# Minibinder variants against a nuclear transport factor 2 family protein

The target is a nuclear transport factor 2 family protein from *Pseudoalteromonas phenolica*.

Target sequence: MLNLKSSLQVIAFAAVVSFSGASSAKATFNAEHNDIVKTVNSYFKGIAESDEGLIAQAFELENGHIKSIVTDKETGKQSIRSQTLGDFAKIFKQPTKDHWQAHILSIDVVDEQMAMVKLNFETSKTHYIDYLVLYKFNDAWRIVNKTFVAKPRT

Starting binder: SEEKEKEIENLLEKIEDLVQAIYGGLTEIIMNVIERRINGKKYDEAIDILKDYLKLFEDILKRSEQ

Every structure and binding outcome described here is a computational prediction, not a measurement.

## 1. I29→Y/R63→M

The first edits are I29→Y/R63→M, and predicted binding worsens sharply. In the starting binder, I29 on helix 2 rests against target I91 and F92, while R63 on helix 3 forms a salt bridge with target D87. Tyrosine may crowd the hydrophobic site, and methionine has no charge to pair with D87. The variant cannot be placed reliably, so its new contacts are unknown.

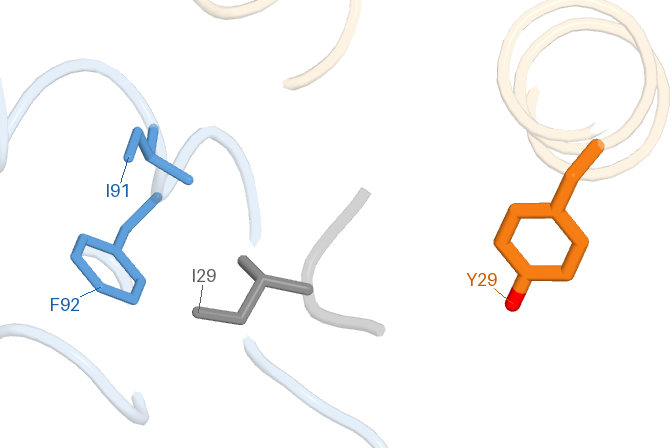
I29→Y overlaid on the parent pose near target I91 and F92, with the old side chain gray, the new one orange and target residues blue. These views use one predicted model apiece and draw its polar contacts as dashes; the discussion ignores those that don't recur across predictions.

## 2. A21→E/I29→V/V33→E

Judged against the parent sequence, still the starting binder, A21→E/I29→V/V33→E confers greatly diminished predicted binding. No dependable binding mode emerges. Valine shortens the binder's reach toward target I91 and F92, while glutamates replace A21, which grazes target V70 and R81, and V33, which leans on target Q94. Lost nonpolar contact along helix 2 is a plausible cause.

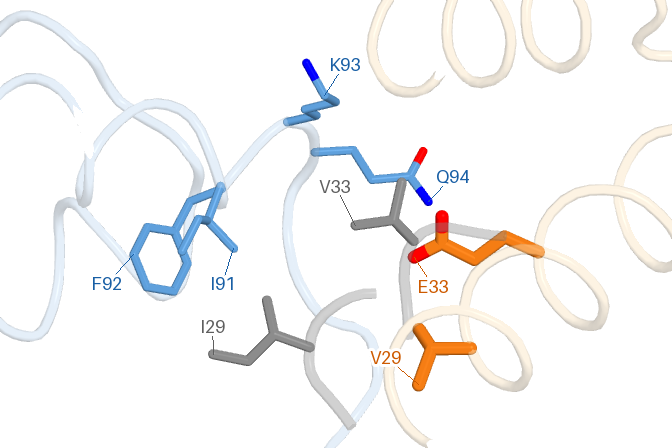
I29→V and V33→E overlaid on the parent pose, with target I91, F92, K93 and Q94.

## 3. Q20→V/A21→N/S64→H

Once Q20→V/A21→N/S64→H is made, the modelled interaction is severely undermined, and the binder's position becomes uncertain. Binder Q20 and A21 on helix 1 only skim target V70, whereas S64 on helix 3 hydrogen-bonds to target Q83. A histidine ring may not fit where that small hydroxyl does, though the edits cannot be separated.

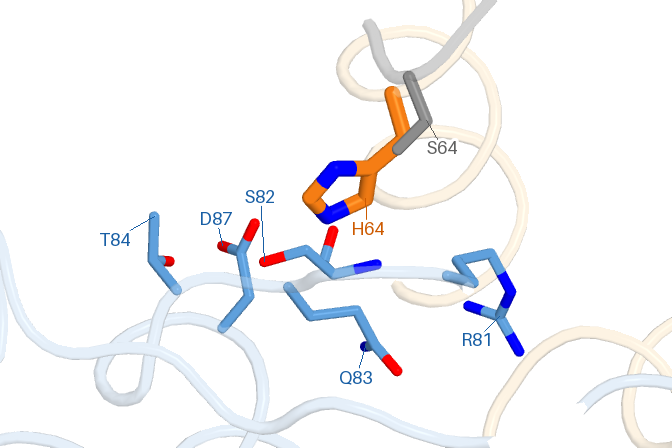
S64→H beside target R81, S82, Q83, T84 and D87.

## 4. E28→D/E65→R

The E28→D/E65→R variant is predicted to bind far worse, with no trustworthy placement. Binder E28 on helix 2 hydrogen-bonds to target T123 and T126, despite lying near the like-charged D98. Aspartate keeps the charge but may fall short of the threonines. The reversal at binder position 65 also puts a positive charge near target R81.

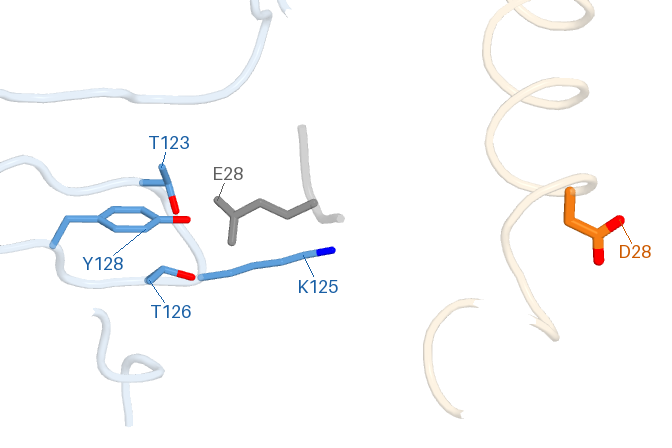
E28→D overlaid on the parent pose, with target T123, K125, T126 and Y128.

## 5. L26→M/N39→D

Following L26→M/N39→D, the modelled complex is more stable. In the binder's loop between helices 1 and 2, L26 contacts only target Y128, while M26 also reaches F88 and F148. A flexible, unbranched side chain seems to suit this aromatic cluster.

On helix 2, N39 has no steady partner, but D39 forms a salt bridge with target K97. Binder I29 also gains contact with target W100, and binder R36 with K97. Either edit could account for the gain, and both enter the parent sequence.

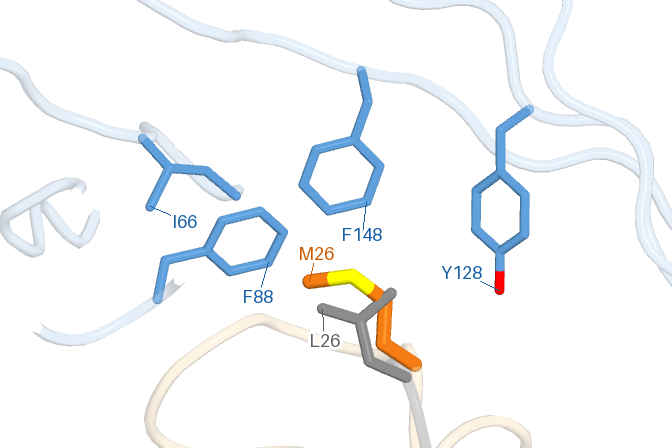
L26→M among target I66, F88, Y128 and F148.

## 6. Y23→Q/E28→L

Next come Y23→Q/E28→L, with which predicted binding worsens greatly and no credible arrangement is found. Binder Y23 on helix 1 nestles among target I66, Q83, F88 and I91, with a backbone hydrogen bond to S68. Glutamine offers much less nonpolar surface, and leucine at 28 cannot hydrogen-bond to target T123 and T126. Either loss could be costly.

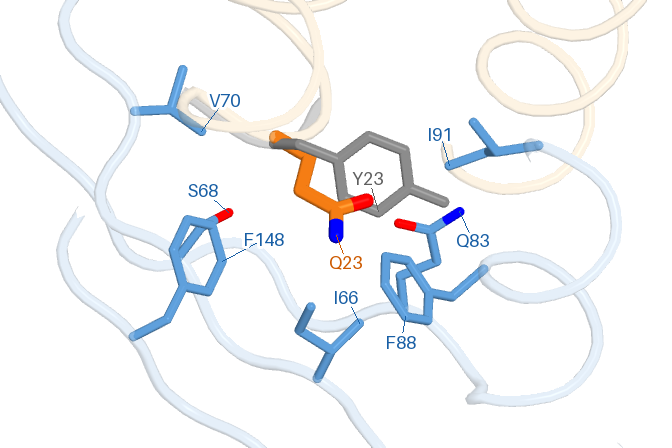
Y23→Q with target I66, S68, V70, Q83, F88, I91 and F148.

## 7. D17→E/Y23→H

Compared with the parent sequence, D17→E/Y23→H confers much weaker predicted binding, leaving the pose unresolved. Binder D17 on helix 1 forms a salt bridge with target K73, and glutamate at least retains its charge. Histidine at 23 is smaller and more polar than tyrosine, and probably a poorer match for target I66, F88 and I91.

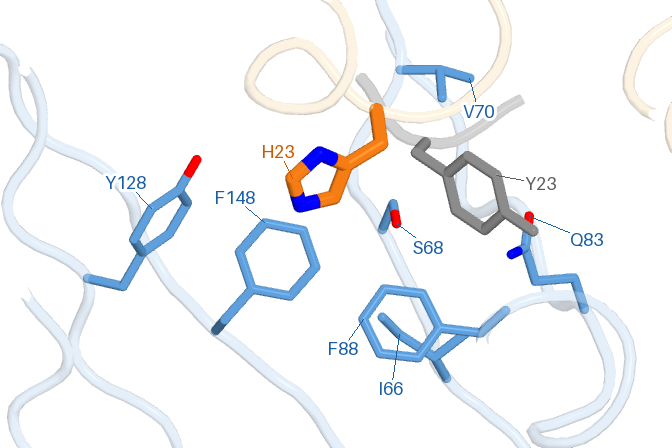
Y23→H with target I66, S68, V70, Q83, F88, Y128 and F148.

## 8. I22→Q/M26→W/N32→P

With I22→Q/M26→W/N32→P, the predicted interaction is badly weakened, and the binder shifts. Its position 22 moves from target Q83 to I69 and V70. W26 leaves the aromatic cluster and merely brushes target I91, suggesting that it is too bulky. P32, which has no backbone NH, loses the backbone hydrogen bond between N32 and target K97. Binder Y23 also gives up target I66 and S68, though it gains a hydrogen bond to Q83.

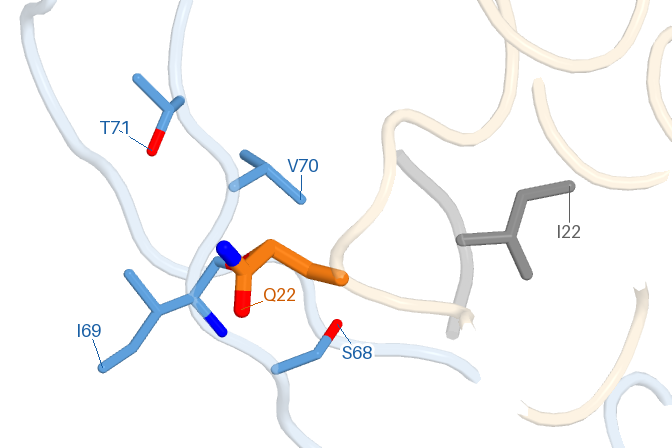
I22→Q near target S68, I69, V70 and T71, with the old binder overlaid on the new pose.

## 9. Y23→H/N32→Y/V33→L

The Y23→H/N32→Y/V33→L variant is expected to bind much worse and has no reliable fit. Histidine again replaces the binder's well-surrounded tyrosine. On helix 2, larger side chains replace N32, whose backbone bonds to target K97, and V33, which lies against target Q94 and T96. They may push the helix away from this target loop.

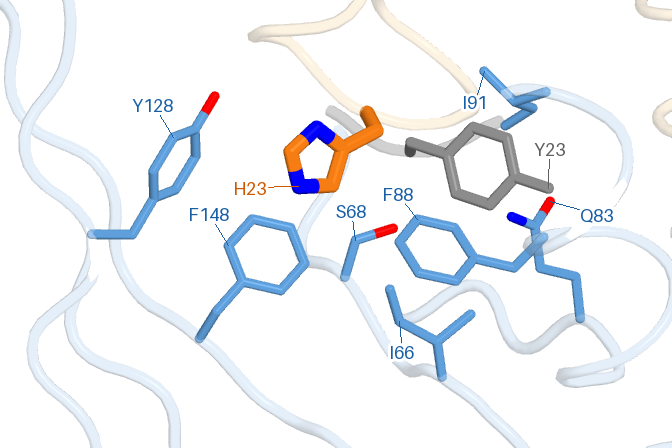
Y23→H with target I66, S68, Q83, F88, I91, Y128 and F148.

## 10. A21→E/R36→K/R63→A

After A21→E/R36→K/R63→A, the modelled complex is far less stable. Binder R36 on helix 2 lies along target P95, T96 and K97 and hydrogen-bonds to the T96 backbone. K36 keeps the charge but only grazes P95 and K97, so arginine's broad guanidinium group probably matters. A63 loses the salt bridge to target D87, and E21 stays as peripheral as alanine. A new hydrogen bond between binder N32 and target D98 does not compensate.

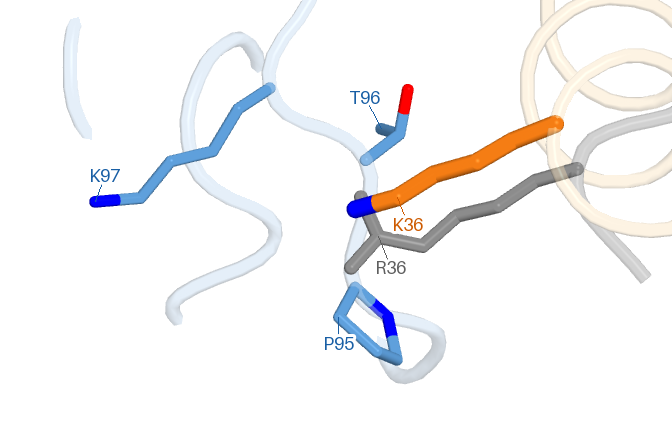
R36→K beside target P95, T96 and K97.

## 11. G24→F/E28→W/R37→I

Here the edits are G24→F/E28→W/R37→I, and predicted binding worsens drastically, with no clear docking position. The binder's loop residue G24 skims target S68, I69 and V70, where a ring may find little room. Tryptophan removes the carboxylate that bonds to target T123 and T126. Isoleucine at 37 cannot reproduce arginine's hydrogen bond to the backbone of target P95.

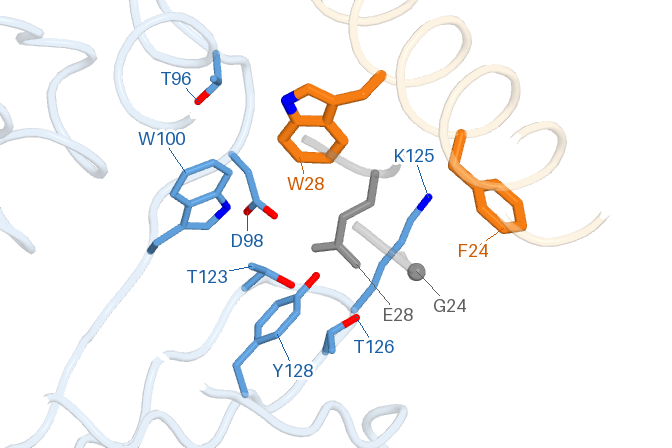
E28→W and G24→F overlaid on the parent pose, with target T96, D98, W100, T123, K125, T126 and Y128.

## 12. N32→L/D39→P

Relative to the parent sequence, N32→L/D39→P confers greatly reduced predicted binding, and the complex cannot be modelled with confidence. Both binder residues engage target K97, N32 through its backbone and D39 through a salt bridge. Proline removes that charge and may distort helix 2, while leucine brings a nonpolar group to a largely polar loop.

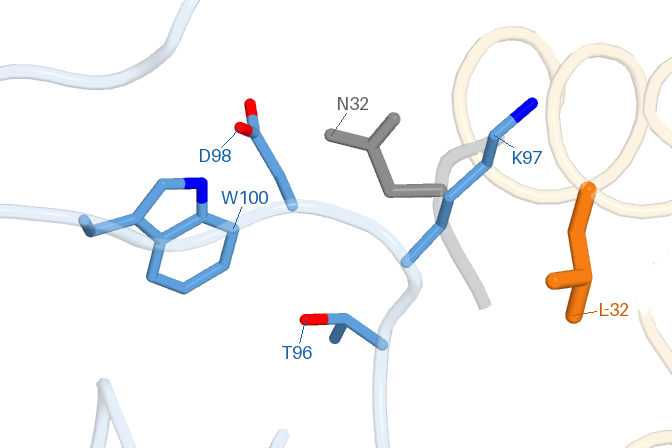
N32→L overlaid on the parent pose, with target T96, K97, D98 and W100.

## 13. R37→E/F57→Y

Once R37→E/F57→Y is made, the modelled interaction is weakened. Binder R37 rests on target P95 and bonds to its backbone, whereas E37, unable to donate that bond, lies against Q94 instead. On helix 3, Y57 keeps only a faint version of the F57 contact with target I91. Binder Y53 also loses its packing and hydrogen bond there. The loosened hold around I91 may outweigh new contacts with target T123, K125 and Y128.

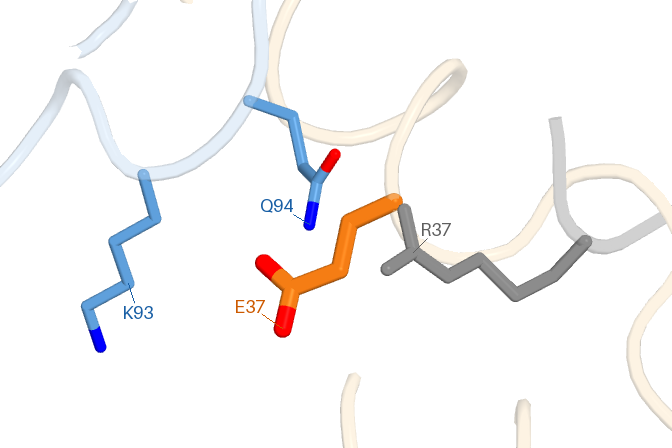
R37→E near target K93 and Q94, with the old binder overlaid on the new pose.

## 14. A21→I/E28→S/I60→H

The A21→I/E28→S/I60→H variant is predicted to bind far more weakly, and its placement is unreliable. Serine at binder position 28 is probably too short to bridge target T123 and T126. Histidine puts a polar ring where I60 on helix 3 fits against target Q83 and D87, and isoleucine at 21 adds bulk near target V70 and R81.

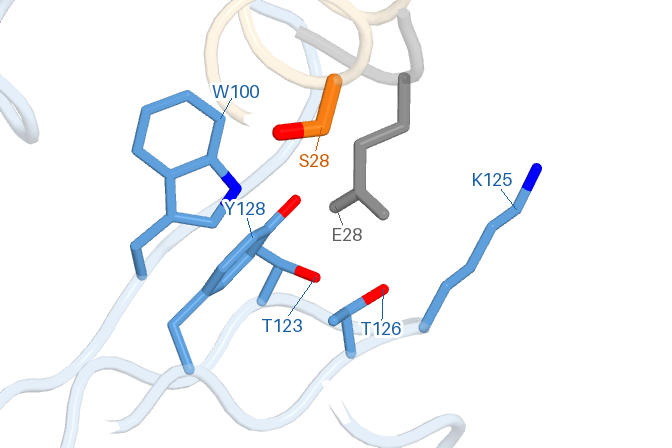
E28→S overlaid on the parent pose, with target W100, T123, K125, T126 and Y128.

## 15. D17→E/A21→T/N32→S

Following D17→E/A21→T/N32→S, the predicted complex is more stable. Binder S32 keeps the backbone-to-backbone bond with target K97, settles against T96, and adds hydrogen bonds to the backbone of K97 and D98. Binder D39 also gains packing against K97. Meanwhile, E17 loses the salt bridge to target K73, and T21 remains marginal near target V70 and R81.

The small hydroxyl at 32 is the likeliest source of the gain, although no variant isolates it. All three edits join the parent sequence.

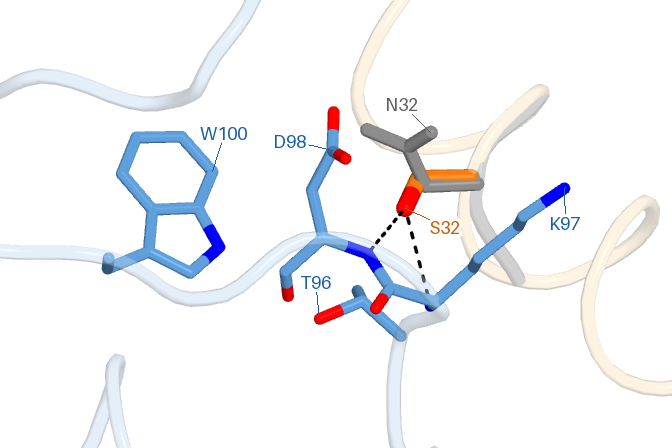
N32→S beside target T96, K97, D98 and W100.

## 16. E17→D/M26→V/R63→H

The edits now are E17→D/M26→V/R63→H, and predicted binding worsens steeply, without a convincing pose. Binder position 17 simply regains its starting residue, which makes the other edits likelier causes. Valine lacks methionine's reach toward target F88 and F148. Histidine, shorter than arginine and mostly neutral, is unlikely to keep the salt bridge to target D87.

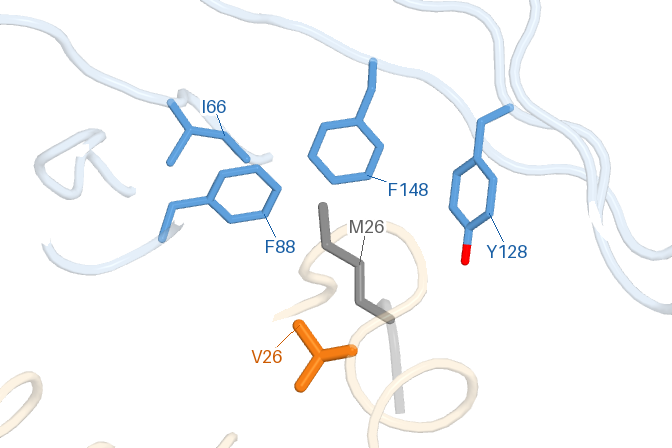
M26→V overlaid on the parent pose, with target I66, F88, Y128 and F148.

## 17. Y23→P/I29→F/E35→N

Set against the parent sequence, Y23→P/I29→F/E35→N confers much poorer predicted binding. Binder P23 contacts target I66, K67 and R81 through Q83, but loses the tyrosine's contacts with F88 and I91 and its bond to S68. Binder M26 also loses target F148. F29 adds target I91 and T96 to F92 and W100, while position 35 stays peripheral. Touching more residues apparently cannot make up for the missing tyrosine.

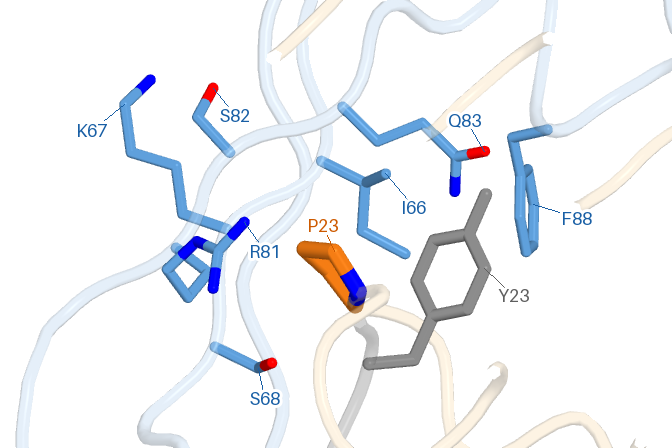
Y23→P with target I66, K67, S68, R81, S82, Q83 and F88.

## 18. D39→E/I49→L/I60→L

With D39→E/I49→L/I60→L in place, the modelled interaction is undermined. Despite keeping its charge, binder E39 loses the salt bridge to target K97, and L49 on helix 3 loses the I49 contact with target Q94. Binder S32 also releases T96 and K97. L60 keeps target D87 and adds I91 and a backbone hydrogen bond to Q83, but gains there and elsewhere seem not to offset the weaker grip on the loop.

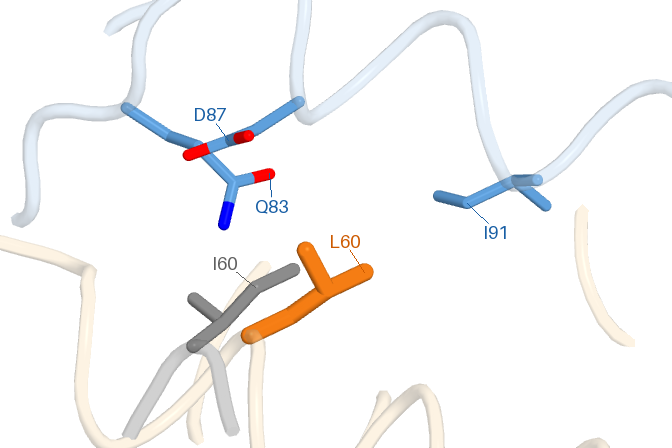
I60→L beside target Q83, D87 and I91.

## The resulting design

The best design is variant 15, which carries D17→E/A21→T/L26→M/N32→S/N39→D. It has a confidently modelled interface and is predicted to bind far better than the starting binder.

Final binder: SEEKEKEIENLLEKIEELVQTIYGGMTEIIMSVIERRIDGKKYDEAIDILKDYLKLFEDILKRSEQ

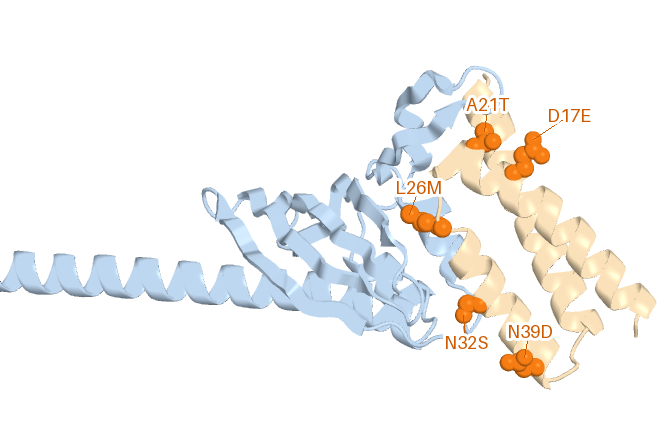
The final complex, with the target pale blue, the binder pale orange and side chains that differ from the start as orange spheres.

## What the predictions favor

Because every variant combines edits, preferences at single positions are inferences. The predictions favor a hydrophobic center: binder Y23 against target I66, F88 and I91, a flexible M26 reaching target F88 and F148, and I29 against target F92 and W100. Binder Y53 and F57 cover target I91.

Along the target loop from Q94 to D98, they favor a small hydroxyl at binder position 32, a compact valine at 33, arginines at 36 and 37 for backbone hydrogen bonds, and aspartate at 39 for target K97. Elsewhere, binder E28 bonds to target T123 and T126, R63 pairs with target D87, and S64 bonds to target Q83. The salt bridge to target K73 appears dispensable.

They disfavor replacing binder Y23 or E28, putting tryptophan or valine at 26, adding bulk at 32, introducing proline at the interface, and removing the charge at 63. Even E28→D, R36→K and D39→E appear only in variants with weaker predicted binding, suggesting that this target needs the right side-chain length and shape as well as the right charge.